# Antibody mutations against a DUF2630 family protein

The target is a DUF2630 family protein from Acidimicrobiia.

Target sequence: MLLRDTIDELDGLIVELVELRDSLTRAEQAESVDNALWDAEAALRRVARRADARAHTVRRAIELQLAEETHRDGPNDLRTA

Starting antibody Fv, numbered sequentially along each chain: VH: EVQLVESGGGLVQPGKSLKLSCEASGFTFSDYDMHWVRQAPGRGLESVAYINYDGSYKKYADAVKGRFTVSRDNAKNLLFLQMNILKSEDTAMYYCARDMNGLDYWGQGTMVTVSS VL: DIQMTQSPSSLPASLGDRVTINCQASQDVGISLNWYQQKPGKAPKLLIYYAYFREDGVPSRFSGSGSGRDSSFTISSLESEDIGSYYCQQFKISPWTFGPGTKLEIK

Computed backbone of the complex, before any changes:
Amino acid sequence: MLLRDTIDELDGLIVELVELRDSLTRAEQAESVDNALWDAEAALRRVARRADARAHTVRRAIELQLAEETHRDGPNDLRTA
Amino acid sequence: EVQLVESGGGLVQPGKSLKLSCEASGFTFSDYDMHWVRQAPGRGLESVAYINYDGSYKKYADAVKGRFTVSRDNAKNLLFLQMNILKSEDTAMYYCARDMNGLDYWGQGTMVTVSS
Amino acid sequence: DIQMTQSPSSLPASLGDRVTINCQASQDVGISLNWYQQKPGKAPKLLIYYAYFREDGVPSRFSGSGSGRDSSFTISSLESEDIGSYYCQQFKISPWTFGPGTKLEIK
Repeated sequence: MLLRDTIDELDGLIVELVELRDSLTRAEQAESVDNALWDAEAALRRVARRADARAHTVRRAIELQLAEETHRDGPNDLRTA
Repeated sequence: EVQLVESGGGLVQPGKSLKLSCEASGFTFSDYDMHWVRQAPGRGLESVAYINYDGSYKKYADAVKGRFTVSRDNAKNLLFLQMNILKSEDTAMYYCARDMNGLDYWGQGTMVTVSS
Repeated sequence: DIQMTQSPSSLPASLGDRVTINCQASQDVGISLNWYQQKPGKAPKLLIYYAYFREDGVPSRFSGSGSGRDSSFTISSLESEDIGSYYCQQFKISPWTFGPGTKLEIK
């Protein structure tokens, strides 16, 4: 589930970056760059925020897995021998 | 927990002014672009204003351009909408909303009624 | 400005039904389109962004599809808490515009 969610988020970030590139290309061809650069900063900040949030989600999942392994590997767990 | 709380709505006469506030908490306010969106009673949603994270870039709906001004105070976690020369068609619930993946958090709204 | 329309404007449905709401834009918006739910008396809530990505915490019965001028939003099996109004919003070209909404009701 976490891996699928992370893949889906990456797919979303890729789509957003492609959309941004296409928007900038249109603005360059039309020589209408003022709003395009402001919009580009906003889009890049959204991508950065989404990537950072996903990284934190993955880190929390790693921490939970490590905490659960410590609990499961208690002194009397003979099944892990 | 992300919270947005609007205030400052009320009943005003046409031609008068009103200033709305939105207090943000539970997130780093200065990292986010913000929006004002309104909804007339029984009607749909309408974008009003946009302001980027540090206030250097702003955009307005044509219907309010020249009359409304959006601003923010990042030190106090406040978003503002100054509404001048109010008209009856400005009557609506006004929401502030955070821009991340779309408008992902909204306040409860504050009602503005413009009536003589 | 980009004009947005939605169909139907009102949608009576039974619990468990598959529900589809359509959104049309007056010009190509690519996948720069969001879907919001507004329950009676409440602020809107983001469900779908970039036409098909679910916001965190949104149940998997909600989905979006489409691109360009035509997009749709689907609830695979209607639940009682899904009652409310649904809005699409384009964010390709300022001003960002919402559709007029679709009111979903239990019949």

All structures and effects described here are computed, and none rests on a binding measurement.

## 1. Heavy S30T

The first trial adds a methyl group to heavy S30, a CDR-H1 residue that only grazes target R45. Predicted binding is essentially unchanged, and the starting design remains the reference. The variant has no reliable pose, so the threonine's contacts are unknown.

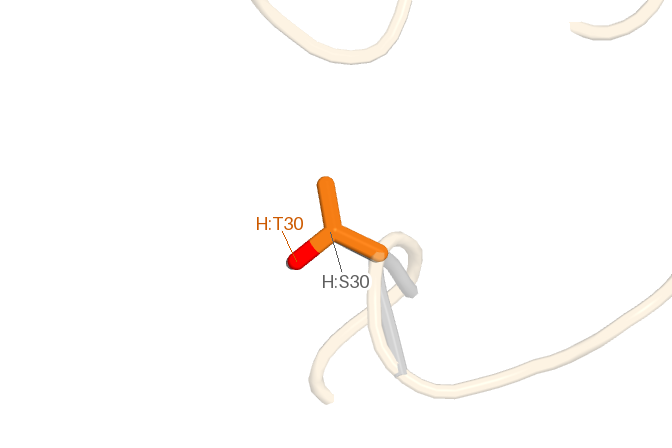
Heavy S30T, with the old side chain gray and the new one orange; target residues, blue in the close-ups, are too distant to appear here. The close-ups each come from a single predicted structure, whose polar contacts are dashed; the text counts only contacts that most of the models share.

## 2. Heavy Y57I and light I31H

Heavy Y57, in CDR-H2, hydrogen-bonds to target N35 and rests against W38, while light I31, in CDR-L1, lies against target V15. With isoleucine and histidine in their respective places, the antibody is predicted to bind worse, and the pair is dropped.

The model cannot place this variant with confidence. One mutation removes a ring and its hydroxyl, and the other puts a polar group at a hydrophobic contact, so either could be responsible.

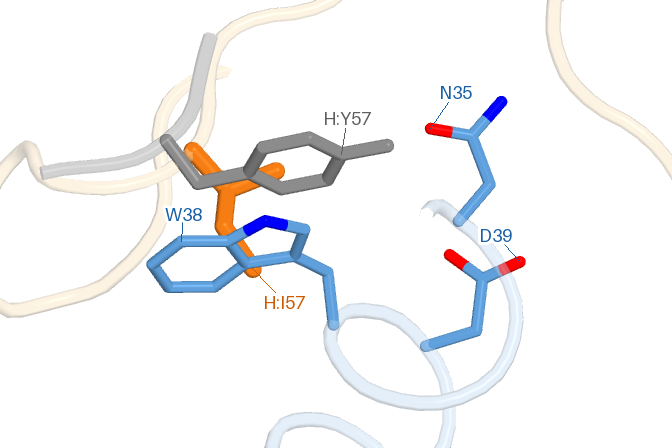
Heavy Y57I overlaid on the reference pose, with target N35, W38 and D39.

## 3. Heavy L103F

Heavy L103, in CDR-H3, makes no consistent contact with the target. Phenylalanine here improves predicted binding, and the variant becomes the reference.

The new ring has no lasting target contact either, but light W96 now packs against target R46. The effect is probably indirect, perhaps through the way CDR-H3 sits against the light chain.

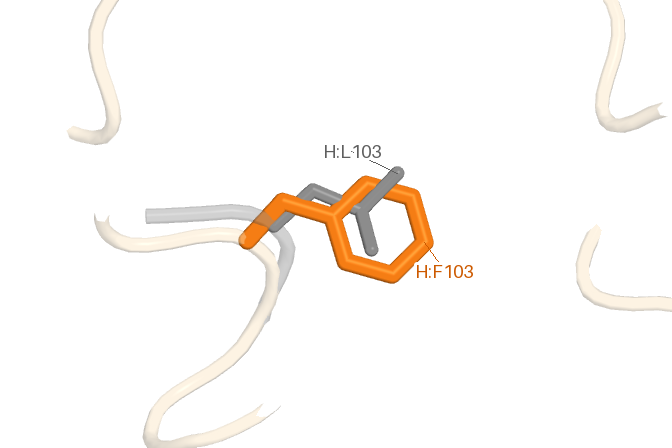
Heavy L103F, with no target residue near enough to be drawn.

## 4. Heavy D33Y

This mutation puts a large, neutral ring in place of heavy D33, a CDR-H1 residue that just brushes target A42. Predicted binding is sharply reduced, and the aspartate stays.

No dependable pose emerges. So faint an original contact does not explain the loss, which could reflect added bulk, lost charge or both.

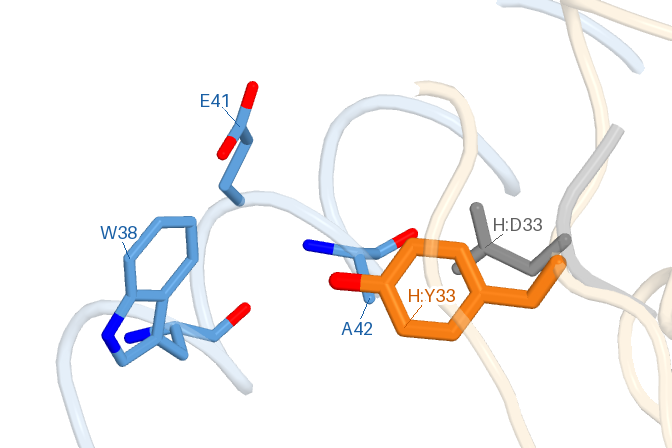
Heavy D33Y overlaid on the reference pose, with target W38, E41 and A42.

## 5. Light F53L

Light F53, in CDR-L2, lies against target G12. The leucine variant is predicted to bind better and takes over as the reference.

Leucine packs against target D5, D8 and E9, and light Y50 gains a contact with target L13. Light K92 also no longer sits near the like charge of target R26. The smaller, branched side chain appears to let the light chain settle more comfortably along this helix.

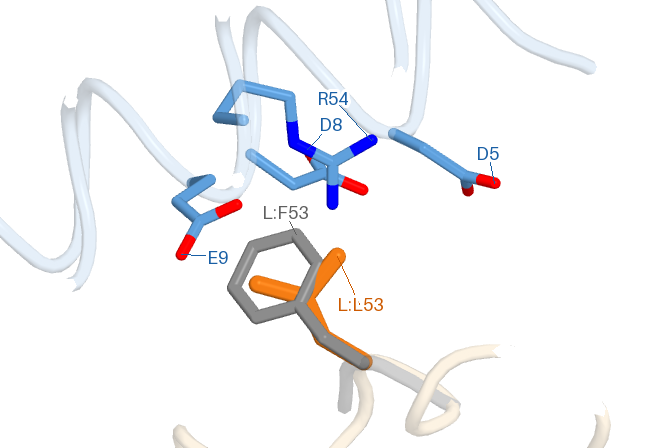
Light F53L, with the previous binder overlaid on the new pose beside target D5, D8, E9 and R54.

## 6. Light L53Y

Tyrosine replaces light L53, which packs against target D5, D8 and E9. Predicted binding is reduced, so leucine is retained.

The tyrosine touches target D8 and G12 instead. Two hydrogen bonds disappear elsewhere, from heavy Y57 to target D39 and from heavy N101 to target E16. This suggests that a ring at light position 53 shifts the antibody enough to disturb distant contacts.

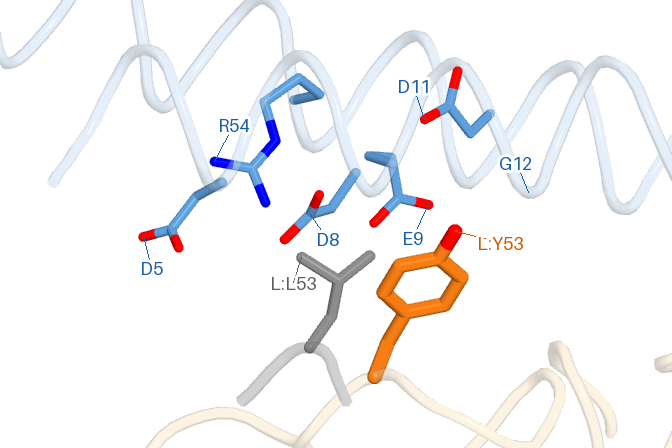
Light L53Y with target D5, D8, E9, D11, G12 and R54.

## 7. Heavy Y32L

Heavy Y32, in CDR-H1, both packs against target R49 and hydrogen-bonds to it. With leucine there, the antibody is predicted to bind much worse, and the mutation is discarded.

The resulting pose is uncertain. Tyrosine offers an arginine both an aromatic face and a hydroxyl, and the lack of these in leucine is the likely cause.

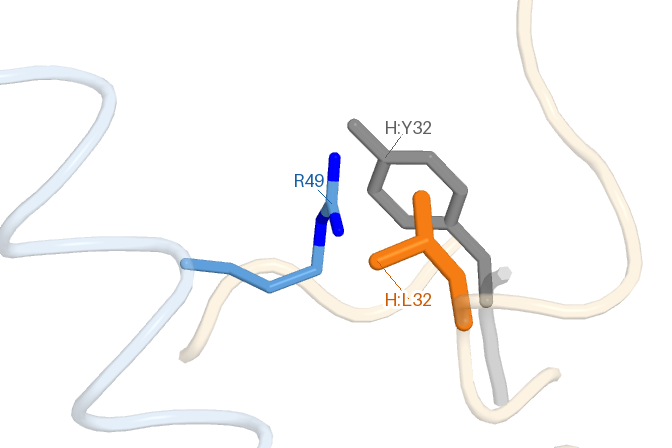
Heavy Y32L overlaid on the reference pose, with target R49.

## 8. Heavy Y57S and heavy M100F

Serine replaces heavy Y57, which packs against target W38 and hydrogen-bonds to D39. Phenylalanine replaces heavy M100, a CDR-H3 residue that lies against target R49 and R50 and forms a backbone hydrogen bond with R50. Together they greatly reduce predicted binding, and neither is kept.

No trustworthy pose is available. Serine probably cannot cover W38, and a rigid ring may fit the arginines less well than methionine, but this trial cannot separate the two effects.

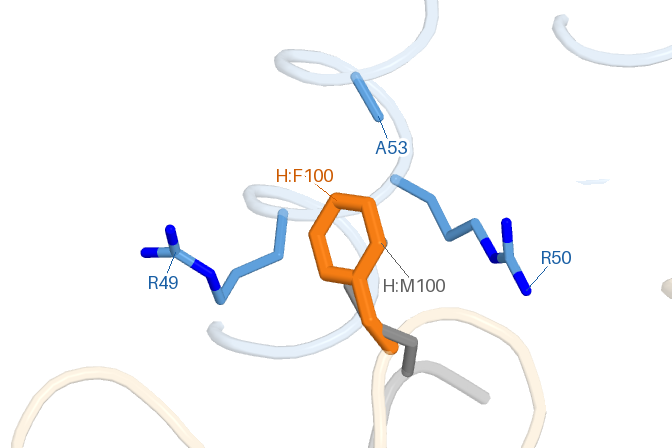
Heavy M100F overlaid on the reference pose, with target R49, R50 and A53.

## 9. Heavy D33S

Heavy D33, in marginal contact with target A42 and R46, becomes a small, neutral serine. The variant is predicted to bind far worse and is set aside.

It too lacks a reliable pose. Since a small replacement fares as poorly as tyrosine, bulk alone is an unlikely explanation, and the carboxylate itself may matter.

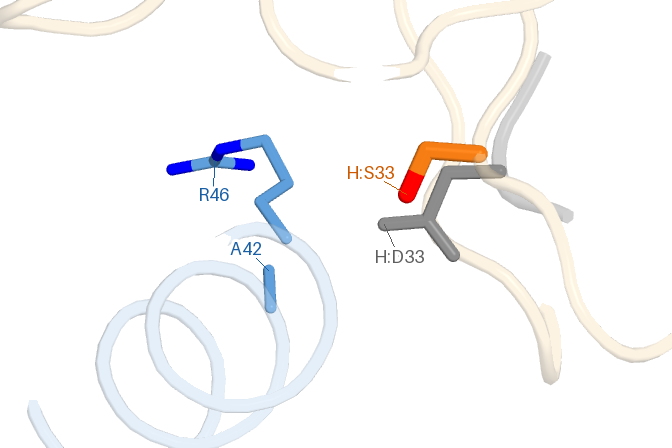
Heavy D33S overlaid on the reference pose, with target A42 and R46.

## 10. Heavy S30Q and light L53E

This trial lengthens heavy S30, at the fringe of target R45, to glutamine, and makes light L53, which lies against target D5, D8 and E9, a glutamate. A large reduction in predicted binding follows, and the reference stands.

The complex is not modelled with confidence. Repulsion between the glutamate and three acidic neighbors is plausible, although a contribution from the glutamine cannot be excluded.

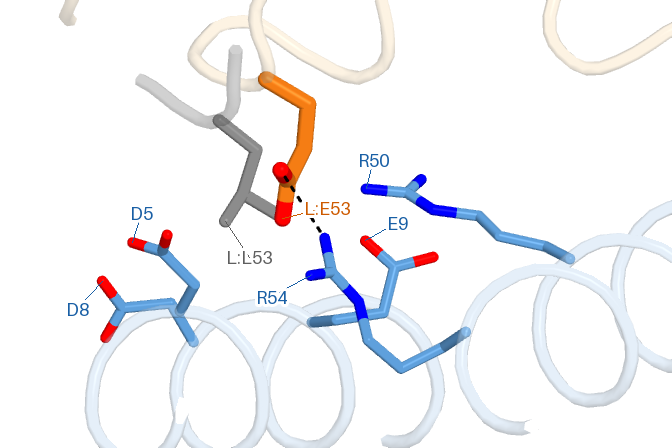
Light L53E with target D5, D8, E9, R50 and R54.

## 11. Heavy D99E

Heavy D99, in CDR-H3, packs against target R46 and forms a salt bridge with it. Lengthening it to glutamate improves predicted binding, and the mutation is carried forward.

Glutamate keeps both interactions and adds a salt bridge to target R49. The extra reach apparently outweighs two losses: the backbone hydrogen bond from heavy M100 to target R50, and the packing of heavy N101 against R46.

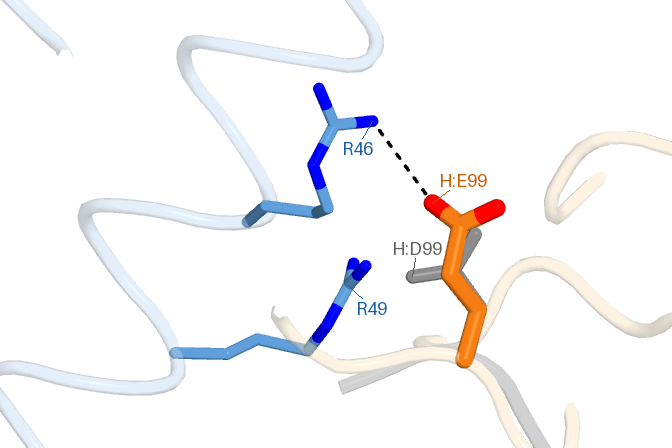
Heavy D99E with target R46 and R49.

## 12. Light L53Y with heavy E99 present

In the updated reference, light L53 still touches target D5, D8 and E9, and it is again changed to tyrosine. Predicted binding is strongly reduced, and leucine stays.

The ring now lies against target D11 and G12. Heavy Y57 loses its hydrogen bond to target D39, light Y49 loses one to target R54, and light Y50 parts from target L13. Phenylalanine and both tyrosine variants contact G12, which suggests that rings here favor a less productive seating on the helix.

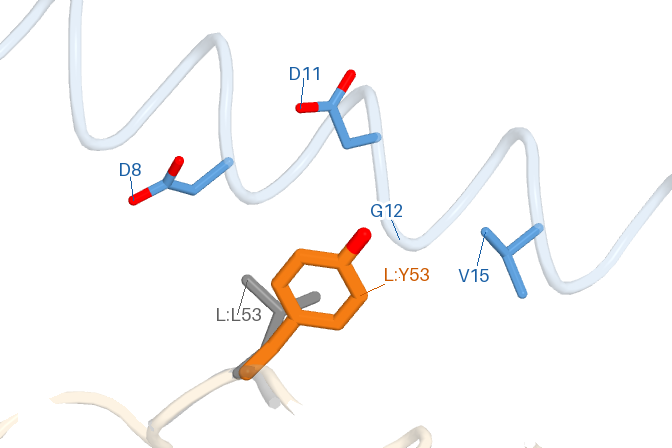
Light L53Y, with the reference overlaid on the new pose beside target D8, D11, G12 and V15.

## 13. Heavy M100Y and heavy F103L

Within CDR-H3, tyrosine replaces heavy M100, which lies against target R49 and R50, and heavy F103, which has no regular target contact, returns to leucine. The pair is predicted to bind much worse and is rejected.

There is no dependable pose to inspect. Undoing the gain of trial 3 probably contributes, and a ring at position 100 may add to the cost, but their shares are unknown.

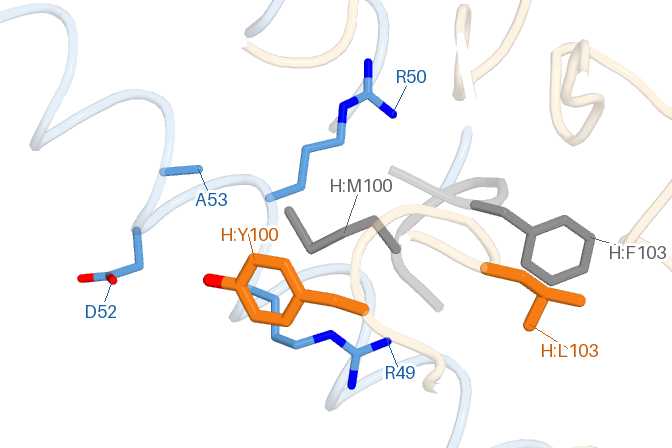
Heavy M100Y and F103L with target R49, R50, D52 and A53.

## 14. Heavy D33N

Asparagine keeps nearly the shape of heavy D33, which here skims target A42 and R49, but removes its charge. Predicted binding is greatly reduced, so the reference is kept.

Again the pose is unresolved. Tyrosine, serine and asparagine all lack the negative charge, making it the likeliest requirement. It may complement the nearby target arginines or help organize the antibody's loops, though the sparse contacts establish neither.

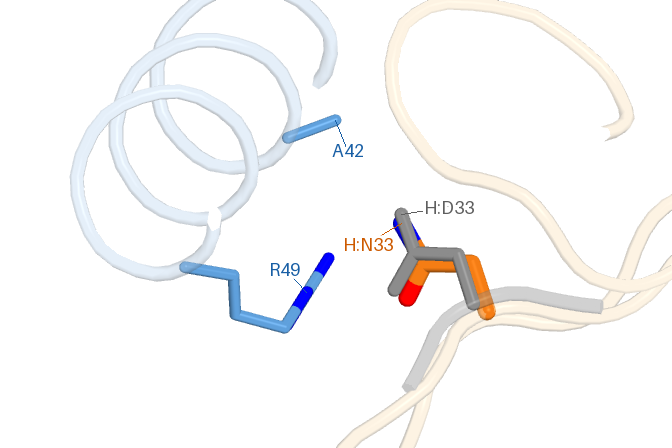
Heavy D33N with target A42 and R49.

## 15. Heavy M100F

Phenylalanine is now the sole mutation, replacing heavy M100 against target R49 and R50. This variant is predicted to bind worse, and methionine remains.

The ring touches both arginines and target A53, and the backbone hydrogen bond to R50 returns. However, light Y49 loses its packing against target E9 and its hydrogen bond to R54, and light E55 loses a salt bridge with R50. The local gain seems to come at the light chain's expense, a cost that flexible methionine may avoid.

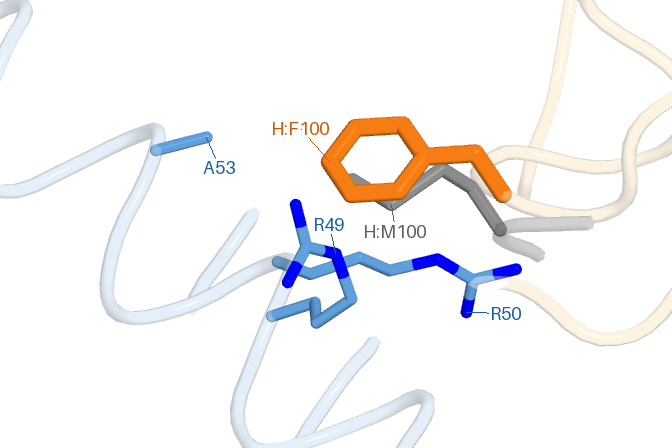
Heavy M100F with target R49, R50 and A53.

## 16. Heavy G102S and light Y52R

Neither heavy G102, in CDR-H3, nor light Y52, in CDR-L2, holds a steady contact with the target. When they become serine and arginine respectively, predicted binding is improved, and both enter the reference.

The arginine forms a salt bridge with target D8, while the serine just reaches target R50. Light F91 gains packing against target E16, and the bridge from light E55 to R50 is lost. Pairing a positive charge with the acidic helix is an appealing explanation, but neither mutation is tested alone.

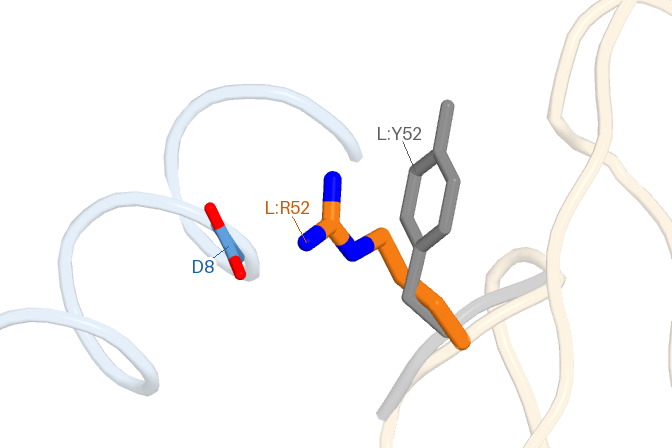
Light Y52R with target D8.

## 17. Heavy N101E

Heavy N101, in CDR-H3, hydrogen-bonds to target R50. Glutamate leaves predicted binding about the same and is not adopted.

The hydrogen bond becomes a salt bridge, light E55 regains its own bridge to R50, and heavy E99 adds a backbone hydrogen bond to target R49. These contacts do not explain the lack of gain, although the cost of drawing charged groups out of water may offset them.

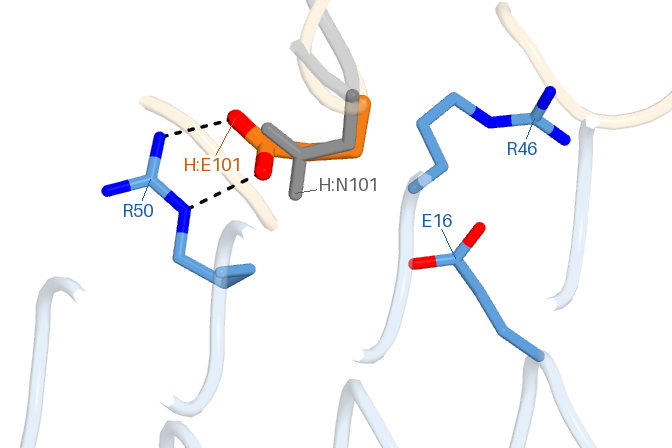
Heavy N101E with target E16, R46 and R50.

## 18. Heavy Y57F and light K92Y

Phenylalanine replaces heavy Y57, which packs against target N35, W38 and D39 and hydrogen-bonds to D39. Tyrosine replaces light K92, a CDR-L3 residue that lies against target E19 and forms a salt bridge with it. The antibody is predicted to bind worse, and both mutations are dropped.

Phenylalanine keeps N35 and W38 but loses D39, while tyrosine holds E19 by packing and a hydrogen bond. Heavy S102 gains a hydrogen bond and light E55 a salt bridge, both to target R50. These apparently do not make up for the missing hydroxyl, the missing charge, or both.

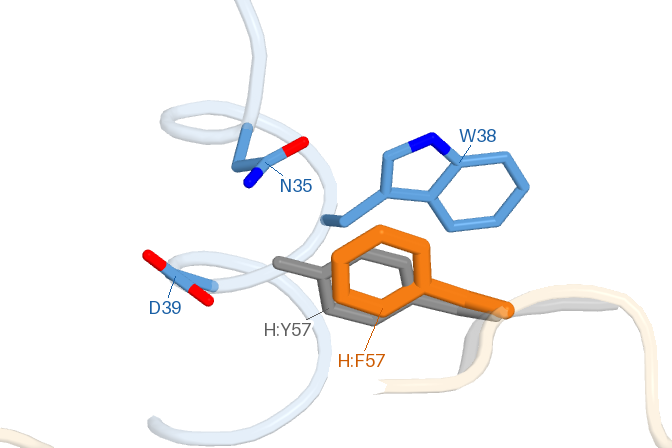
Heavy Y57F with target N35, W38 and D39.

## What the target favors in a binder

The best design is the reference from trial 16, carrying heavy D99E, G102S and L103F with light Y52R and F53L. It is predicted to bind far better than the starting antibody, with moderate confidence in the modelled interface.

Final sequence: VH: EVQLVESGGGLVQPGKSLKLSCEASGFTFSDYDMHWVRQAPGRGLESVAYINYDGSYKKYADAVKGRFTVSRDNAKNLLFLQMNILKSEDTAMYYCAREMNSFDYWGQGTMVTVSS VL: DIQMTQSPSSLPASLGDRVTINCQASQDVGISLNWYQQKPGKAPKLLIYYARLREDGVPSRFSGSGSGRDSSFTISSLESEDIGSYYCQQFKISPWTFGPGTKLEIK

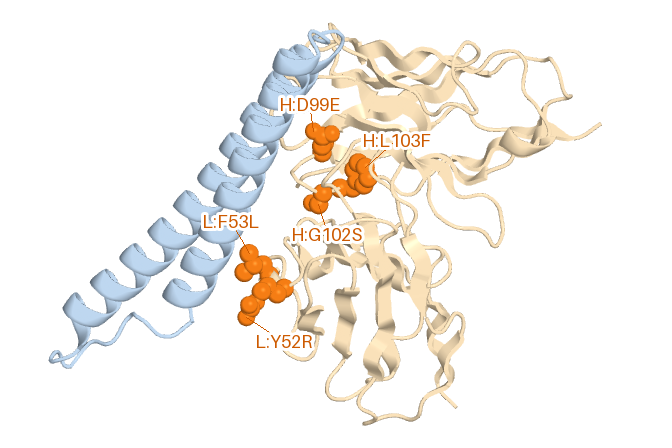
The final complex, with the target pale blue, the antibody pale orange and the mutated side chains shown as orange spheres.

The heavy chain mainly engages the target's arginine-rich helical surface. There the predictions favor glutamate at heavy 99 for target R46, tyrosine at heavy 32 for R49, and flexible methionine at heavy 100 for R49 and R50. Asparagine and glutamate serve about equally at heavy 101. Aspartate at heavy 33 and phenylalanine at heavy 103 are favored despite little or no direct contact. Further along, heavy Y53 meets target E41 and R45, and heavy Y57 covers W38 and bonds to D39, although its replacements are tested only in pairs.

The light chain mainly meets the acidic helix from target D5 to E19. Here the predictions favor leucine at light 53, and the best design pairs light R52 with target D8 and light K92 with target E19. Light Y49 and Y50 supply packing and hydrogen bonds to target E9 and E16 respectively, and light I31 covers target V15.

The predictions disfavor neutralizing heavy D33, replacing heavy Y32 with leucine, and placing rings at heavy 100 or light 53. An acid at light 53 is also suspect. Extra contacts at one position are not enough, since they can come with losses elsewhere in the interface.